# Fitting a minibinder to a bacterial SDR oxidoreductase

The starting design is an 81-residue minibinder that rests two helices and a strand against a bacterial SDR family oxidoreductase. All structures and binding outcomes here come from computer prediction, and none has been measured in an experiment.

Target sequence: MLDDDEWNKALSLNLFPAVRIDRALLPLMVEQRSGVIIHVTSIQRQLPLPEATIAYAAAKAALSNYSKALSKEVSPKGVRVVRVSPGWVETDAAASLVAEIARQNGIDTEGARKIIMDSLGGIPLGRPCSPREVAELIGFLVSARASAITGTEYVIDGGTVPTA

Starting design: MPIFKLPSKNPSLKKISHKSLVRALENFIASYDEDAVLVVNNPDIDFDSDDDVDDEEIKSIVHPVKADEADEFLDFVEKNR

In silico complex, binder last:
């Protein structure tokens, strides 16, 4: 079982930074009646995975609900709040992990990716998402072309979450 | 030292091509982990522009903040209100 320090750390890293940053910047956005806040959540808010702690998953669920609640408060004031919930994204750190697994097992990077995907329960698209794919979604969401989009979640996980 | 910038009070004077915005976001997502918070202060995205804008310039409009940098960012905001 996680102790209180581990719980506090999870909240301090995965919830409260969003709360604190939003609180600092929102008066400026509300005054000008424009702005977009993207909260990067995680599919683990609804699909806890063995790589994460219970505290992490709980913090991401709290972040997701906080994001929705904030949107209801500030969207009438001209500020959109949208969640992006990635699954496995092949960041620099994740790419380094793939390379290490490939080296340790004497296999190519595709084999190493398969090991990771199997641990997640599979990814229907057959691969992790790239940072570029997440960036394209966020770029659209912050633009005027997404002007009617607020208070919702965009899951980008290659189909990893198995439920509706 | 942090490369933070305050939200622009007049963002319509600053145009960012879609290409440049996506490149900056891609670099942010590639180098930042799951704890990131992204705050955007009303960008004027010009999807038809080929203008190549520097990643550092984009940070004056798009405020990606890593969770472990939150204290530095908040201190910067307070000092520059």
């Amino acid at each position: 079982m996680l102790d209180d320090d581990e719980w506090n750390k999870a909240l301090s890293l995965n919830l409260f930074p969003a709360v604190r940053i939003d609180r600092a910047l929102l008066p400026l956005m509300v005054e000008q009646r424009s702005g977009v806040i993207i909260h990067v959540t995680s599919i683990q808010r609804q699909l806890p995975l063995p790589e994460a702690t219970i505290a992490y998953a709980a913090a991401k669920a709290a972040l997701s609900n906080y994001s929705k609640a904030l949107s209801k408060e500030v969207s009438p004031k001209g500020v959109r709040v949208v969640r992006v919930s990635p699954g496995w994204v092949e960041t620099d750190a994740a790419a380094s992990l793939v390379a290490e697994i490939a080296r340790q097992n004497g296999i190519d990077t595709e084999g190493a990716r398969k090991i990771i995907m199997d641990s997640l329960g599979g990814i229907p698209l057959g691969r992790p998402c790239s940072p570029r794919e997440v960036a394209e979604l966020i770029g659209f969401l912050v633009s005027a072309r997404a002007s009617a989009i607020t208070g919702t979640e965009y899951v980008i996980d290659g189909g990893t979450v198995p439920t509706a | 030292m942090p490369i933070f910038k305050l939200p622009s009070k007049n963002p319509s004077l600053k145009k960012i091509s879609h290409k440049s915005l996506v490149r900056a976001l891609e670099n942010f997502i590639a180098s930042y982990d799951e704890d990131a918070v992204l705050v955007v202060n009303n960008p004027d995205i010009d999807f038809d522009s080929d203008d190549d804008v520097d990643d550092e310039e984009i940070k004056s409009i798009v405020h990606p903040v890593k969770a472990d940098e939150a204290d530095e960012f908040l201190d910067f905001v307070e000092k520059n209100r």

The binder's first helix lies along the target helix running from Pro131 to Val142, with a salt bridge from binder Glu26 to target Arg132. Its second strand pairs with the target's strand at Val36 and Ile38, while its third helix covers target Pro17, Arg20 and Ile21. Each variant is compared with the parent sequence, the best design up to that point.

## 1. Ile29Val + Ser31Glu

Would this variant be a stronger or a weaker candidate for binding? Neither; it is predicted to be equivalent, so the parent stays. Valine is a carbon shorter than isoleucine but still reaches the nonpolar target residues Pro131 and Val134. Binder position 31 only grazes target Asp92, whether it holds serine or glutamate.

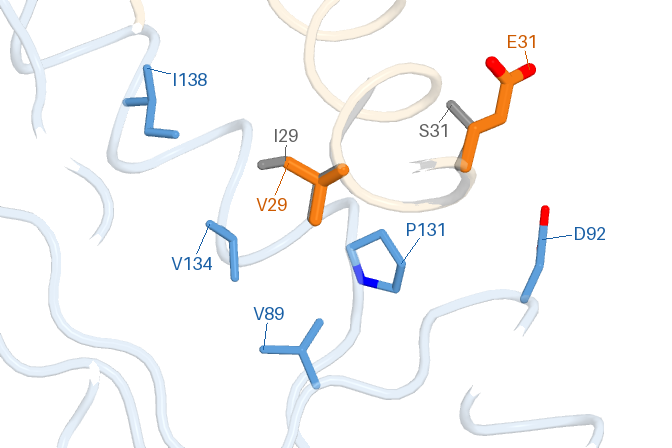
Ile29Val + Ser31Glu near target Asp92, Pro131 and Val134, with old side chains gray, new ones orange and target residues blue. In every panel, a dashed line is a polar contact in that particular model; the description keeps to bonds found in a majority of the models.

## 2. Glu26Asp + Ala70Gly

Does Glu26Asp + Ala70Gly make the binder stickier? No, it is modelled as less sticky. The shorter Asp26 still touches target Arg132, but loses the salt bridge and the contact with target Pro131. Glycine removes the methyl group that met target Pro17, and binder Ala67 loses that proline too. Either shortening could be responsible.

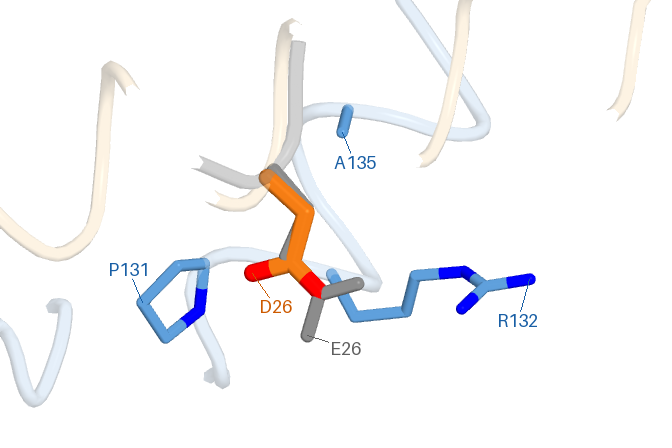
Glu26Asp beside target Pro131, Arg132 and Ala135.

## 3. Ile29Ser + Leu74Trp

Does this pair help the binder stick to the target? No, predicted binding is far worse. Small, polar Ser29 leaves target Pro131 and Val134, and neighbouring binder Ala30 loses its backbone hydrogen bond to target Asp92. Bulky Trp74 sits against target Arg23 and Ala24, where leucine met Arg20 and Ile21. Both helices thus give up nonpolar contacts.

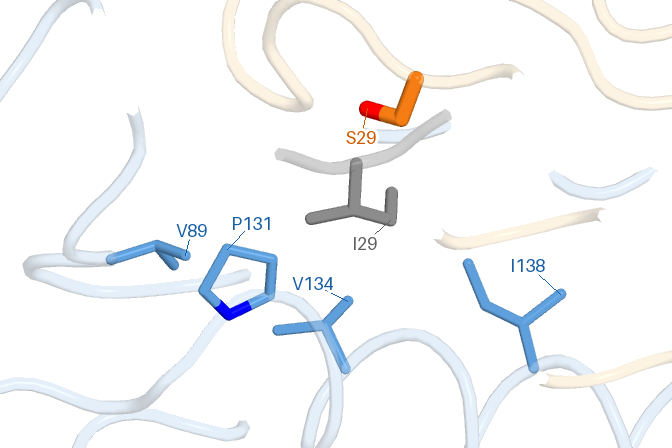
Ile29Ser with target Pro131, Val134 and Ile138.

## 4. Pro2Val + Lys5Asn

Does the Pro2Val + Lys5Asn variant bind less or more avidly than the parent? More avidly, by prediction, and it becomes the parent sequence. Neither original residue had a steady contact. Now Val2 nestles against target Ala18 and His39, while Asn5 pairs with the backbone of target Val36 and hydrogen-bonds to the backbone of Val142.

The binder also shifts, and its first strand takes over the pairing from the second: binder Met1 and Ile3 bond to target Val40 and Ile38. Valine suits strands and has the backbone NH that proline lacks, which may encourage this arrangement, though the two mutations cannot be credited separately.

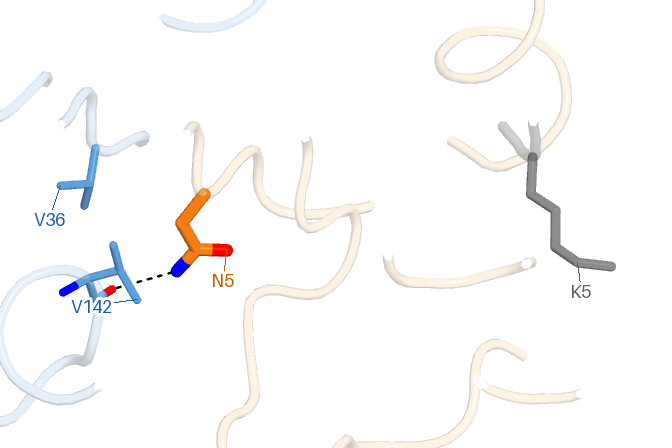
Lys5Asn near target Val36 and Val142, with the old binder laid onto the new pose.

## 5. Val22Ala + Ile29Arg

What happens to binding with Val22Ala + Ile29Arg? It is predicted to get much weaker. Ala22 keeps target Arg132 but no longer reaches Ala135 or Glu136. Arg29 abandons target Pro131, Val134 and Ala135, merely brushing Val89 and Thr91. A long, charged side chain probably fits this greasy patch poorly.

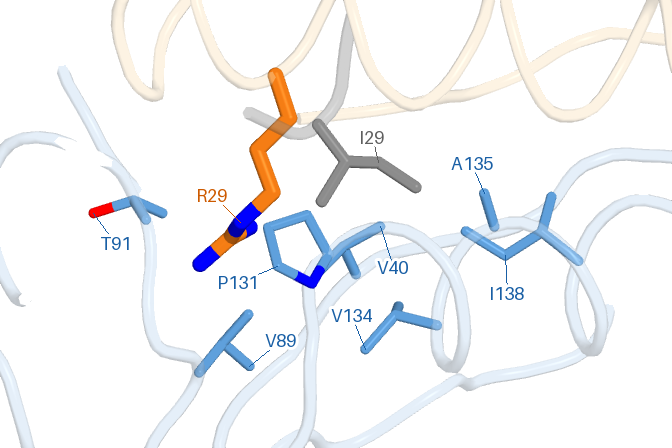
Ile29Arg among target Val89, Thr91, Pro131, Val134 and Ala135.

## 6. Val2Ser + Ile45Tyr

Does Val2Ser + Ile45Tyr loosen the binder's hold? Yes, the modelled hold is greatly reduced. Ser2 loses target Ala18 and His39, the binder shifts, and its first strand comes unpaired from target Ile38 and Val40. Tyr45 trades contact with target Val142 for a hydrogen bond to the Gly139 backbone. New polar contacts apparently cannot make up for the lost pairing.

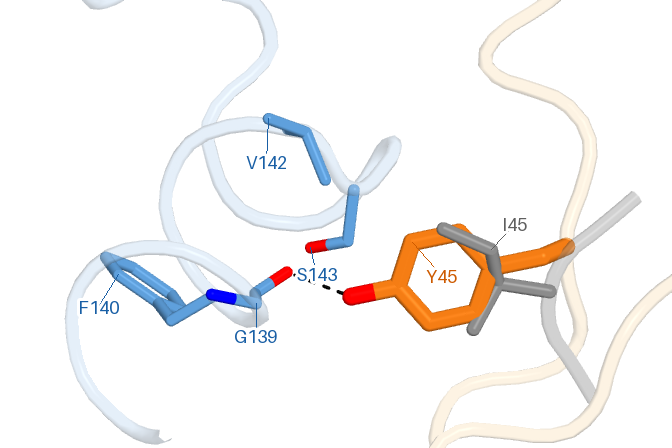
Ile45Tyr beside target Gly139, Val142 and Ser143.

## 7. Val2Pro + Asn5Ser

Would Val2Pro + Asn5Ser make a stronger or a weaker candidate? Far weaker, the prediction suggests. Neither new residue keeps a steady target contact, and the first strand's pairing disappears as the binder moves. Binder Pro7 returns to target Leu25 and Leu28, as in the starting design. The two positions together seem to help set how the binder sits.

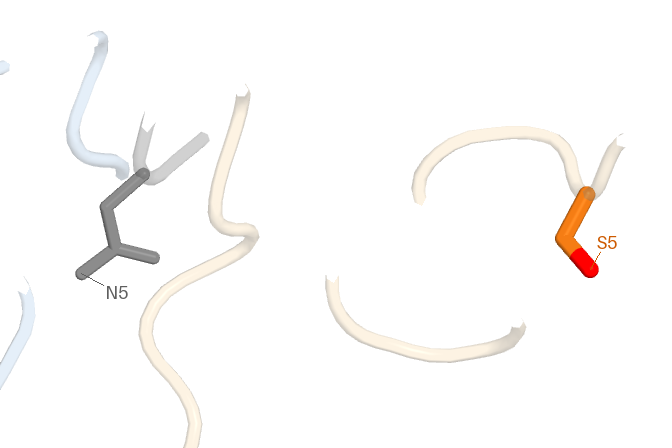
Asn5Ser, with the old binder laid onto the new pose and no target residue close enough to draw.

## 8. Val40Ile + Ala70Ile

Does Val40Ile + Ala70Ile make the binder stickier? Yes, it is computed to be stickier, and both mutations join the parent sequence. Binder Ile40 just reaches target Val142, where valine had no steady contact. Ala70 only skimmed target Ile21, whereas Ile70 rests on Pro17, taking over from binder Ala67.

The rest of the third helix engages as well: Asp71 forms a salt bridge with target Arg20, and Leu74 and Val77 meet target Ile21 and Leu25. A better-seated helix is a plausible explanation, although neither mutation is tested alone.

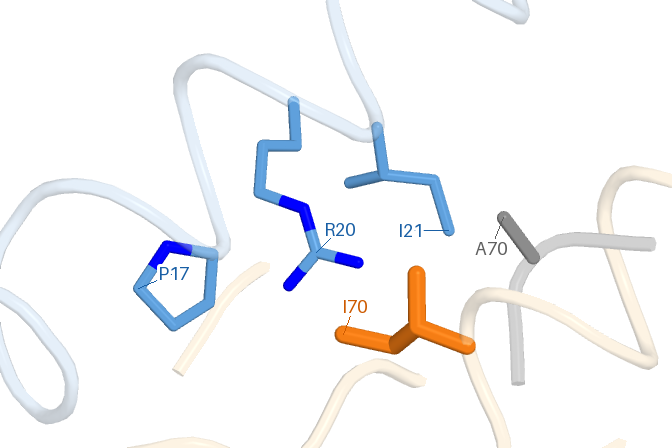
Ala70Ile with target Pro17, Arg20 and Ile21.

## 9. His18Phe + Glu34Asp

Does this combination improve binding? No, predicted binding stays roughly where it was, and the parent is kept. Phe18 lies against target Glu136 and Gly139, which histidine hardly reached. The shorter Asp34 loses glutamate's hydrogen bond to target Tyr56 and salt bridge to Lys60. The gain and loss may cancel, or both may be minor.

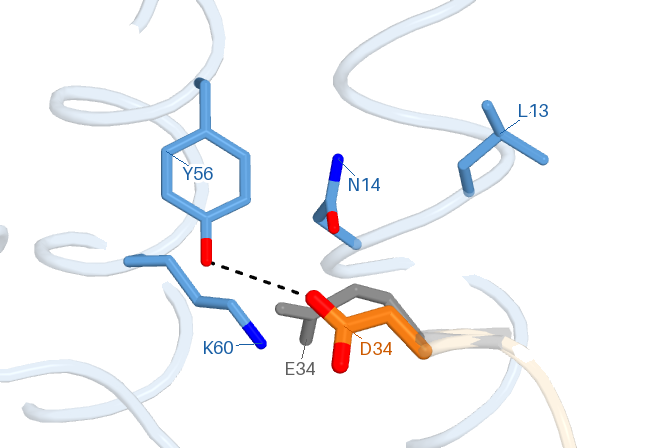
Glu34Asp near target Leu13, Asn14, Tyr56 and Lys60.

## 10. Leu6Glu + Phe47Leu

Does this variant bind less or more avidly than the parent? Much less avidly, according to the prediction. Leu6 covered target Leu25 and Met29, a nonpolar surface ill suited to a charge, and Glu6 makes only glancing contacts. Leu47 keeps target Arg145 but loses Ser143. Binder Asn5 and Leu74 also lose packing against target Val142 and Ile21, respectively.

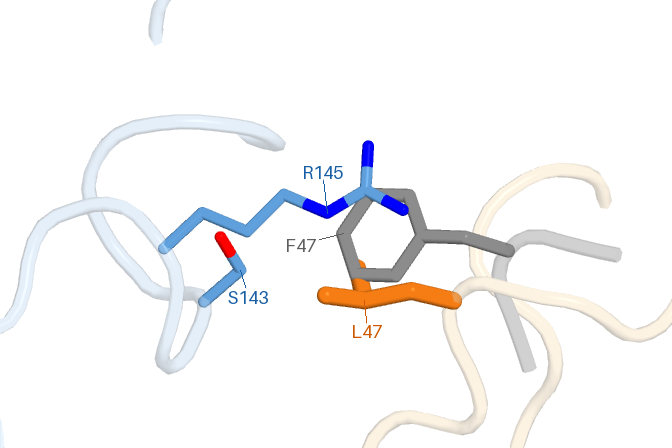
Phe47Leu beside target Ser143 and Arg145.

## 11. Glu34Asp + Phe47Leu

What happens if we combine Glu34Asp with Phe47Leu? Predicted binding gets weaker, and the contacts do not explain why. Asp34 here keeps its bonds to target Tyr56 and Lys60, losing only some packing on the tyrosine, and Leu47 still meets target Ser143 and Arg145. Both variants carrying Phe47Leu fare worse, which hints that the aromatic ring is useful.

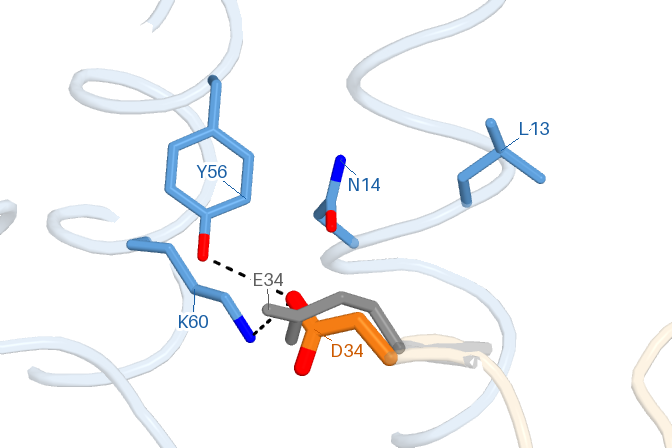
Glu34Asp with target Tyr56 and Lys60.

## 12. Val2Pro + Asn5Ser

Does Val2Pro + Asn5Ser reduce the hold of the parent that now carries Ile40 and Ile70? Yes, the predicted hold drops sharply. This time the strand stays paired, but Pro2 loses target His39, and Ser5 lacks asparagine's hydrogen bond to the target Val142 backbone. These local details may matter even when the binder stays in place.

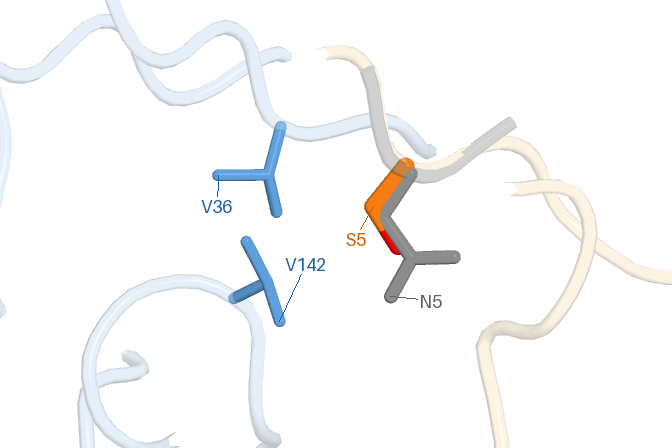
Asn5Ser beside target Val36 and Val142.

## 13. Asn5Trp + Leu21Met

Would Asn5Trp + Leu21Met be a stronger or a weaker candidate? Weaker, as modelled. Trp5 preserves the strand pairing and touches target Val36 and Val142 but, like serine, makes no hydrogen bond to the Val142 backbone. Binder Met21 loses leucine's faint contact with that same valine. Bulk seems a poor substitute for asparagine's amide.

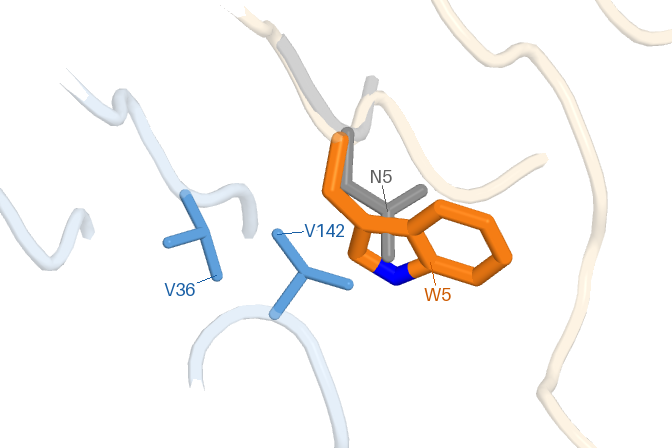
Asn5Trp beside target Val36 and Val142.

## 14. Met1Phe + Ser8Asn

Does Met1Phe + Ser8Asn make the binder stickier? No, it is expected to be less sticky. Phe1 pairs with and lies against target Val40 just as methionine does, and binder position 8 has no steady contact either way. Binder Asn5 loses its packing on target Val142, but otherwise the contacts offer little explanation.

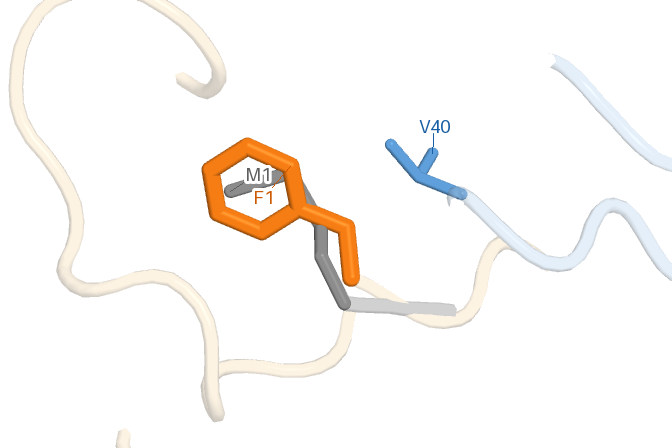
Met1Phe next to target Val40.

## 15. Phe4Ile + His63Tyr

Does this pair make the binder stick better? No, predicted binding is about the same, so the parent stands. Ile4 keeps phenylalanine's nonpolar partners, target Ile21, Leu25, Met29 and Ile37, dropping only Asp22, while binder Phe73 loses target Leu25. Binder position 63 stays off the interface. Position 4 apparently can do without a ring.

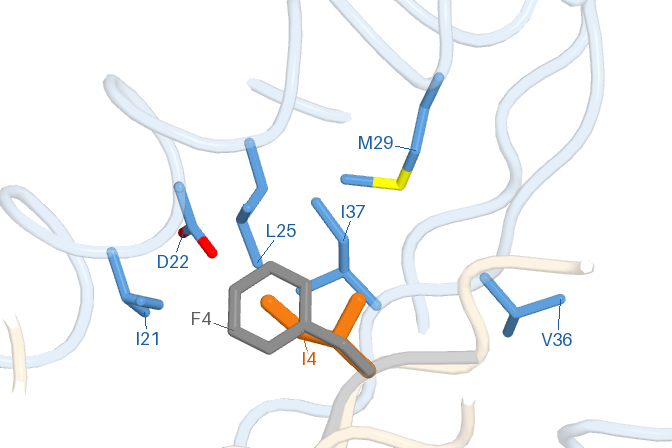
Phe4Ile among target Ile21, Asp22, Leu25, Met29 and Ile37.

## 16. Val2Phe + Ala30Leu

Does this variant bind less or more avidly than the parent? Less avidly, by prediction. Phe2 gives up valine's fit against target Ala18 and His39 and only skims the target strand, suggesting that the ring is too large. Leu30 keeps alanine's contacts and adds target Thr91, while binder Phe73 loses target Ile21.

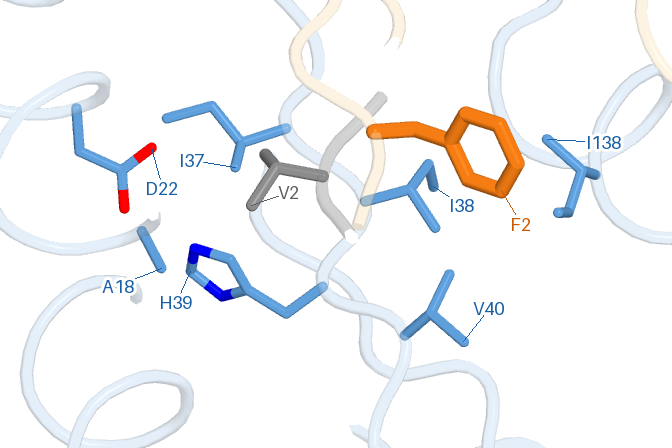
Val2Phe near target Ala18, Ile38, His39 and Val40.

## What this target wants

The best design carries Pro2Val + Lys5Asn + Val40Ile + Ala70Ile and is predicted to bind far better than the start, with a confidently modelled interface.

Final design: MVIFNLPSKNPSLKKISHKSLVRALENFIASYDEDAVLVINNPDIDFDSDDDVDDEEIKSIVHPVKADEIDEFLDFVEKNR

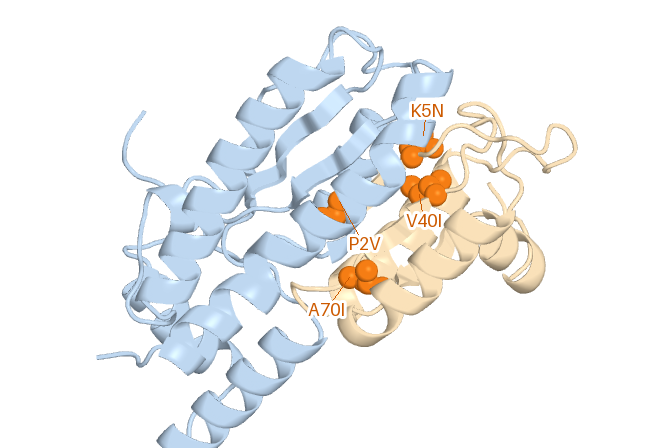
The final complex, with the target pale blue, the binder pale orange and side chains that differ from the start as orange spheres.

The predictions favor a first strand that pairs with target Val36, Ile38 and Val40 through binder positions 5, 3 and 1. Along it, they prefer compact valine at 2, phenylalanine or isoleucine at 4, and asparagine at 5 to reach the target Val142 backbone, followed by leucine at 6.

On the binder's first helix, they favor valine at 22 and isoleucine or valine at 29, with glutamate at 26 reaching target Arg132. On its third, they favor Ile70 over target Pro17, Leu74 on target Ile21 and Asp71 opposite target Arg20. Binder Phe47 also looks worth keeping.

Because every mutation comes with a partner, these preferences are inferences. Still, the predictions argue against polar or charged residues at binder positions 6 and 29, proline, serine or phenylalanine at 2, serine or tryptophan at 5, and shorter side chains at 22, 26 and 70.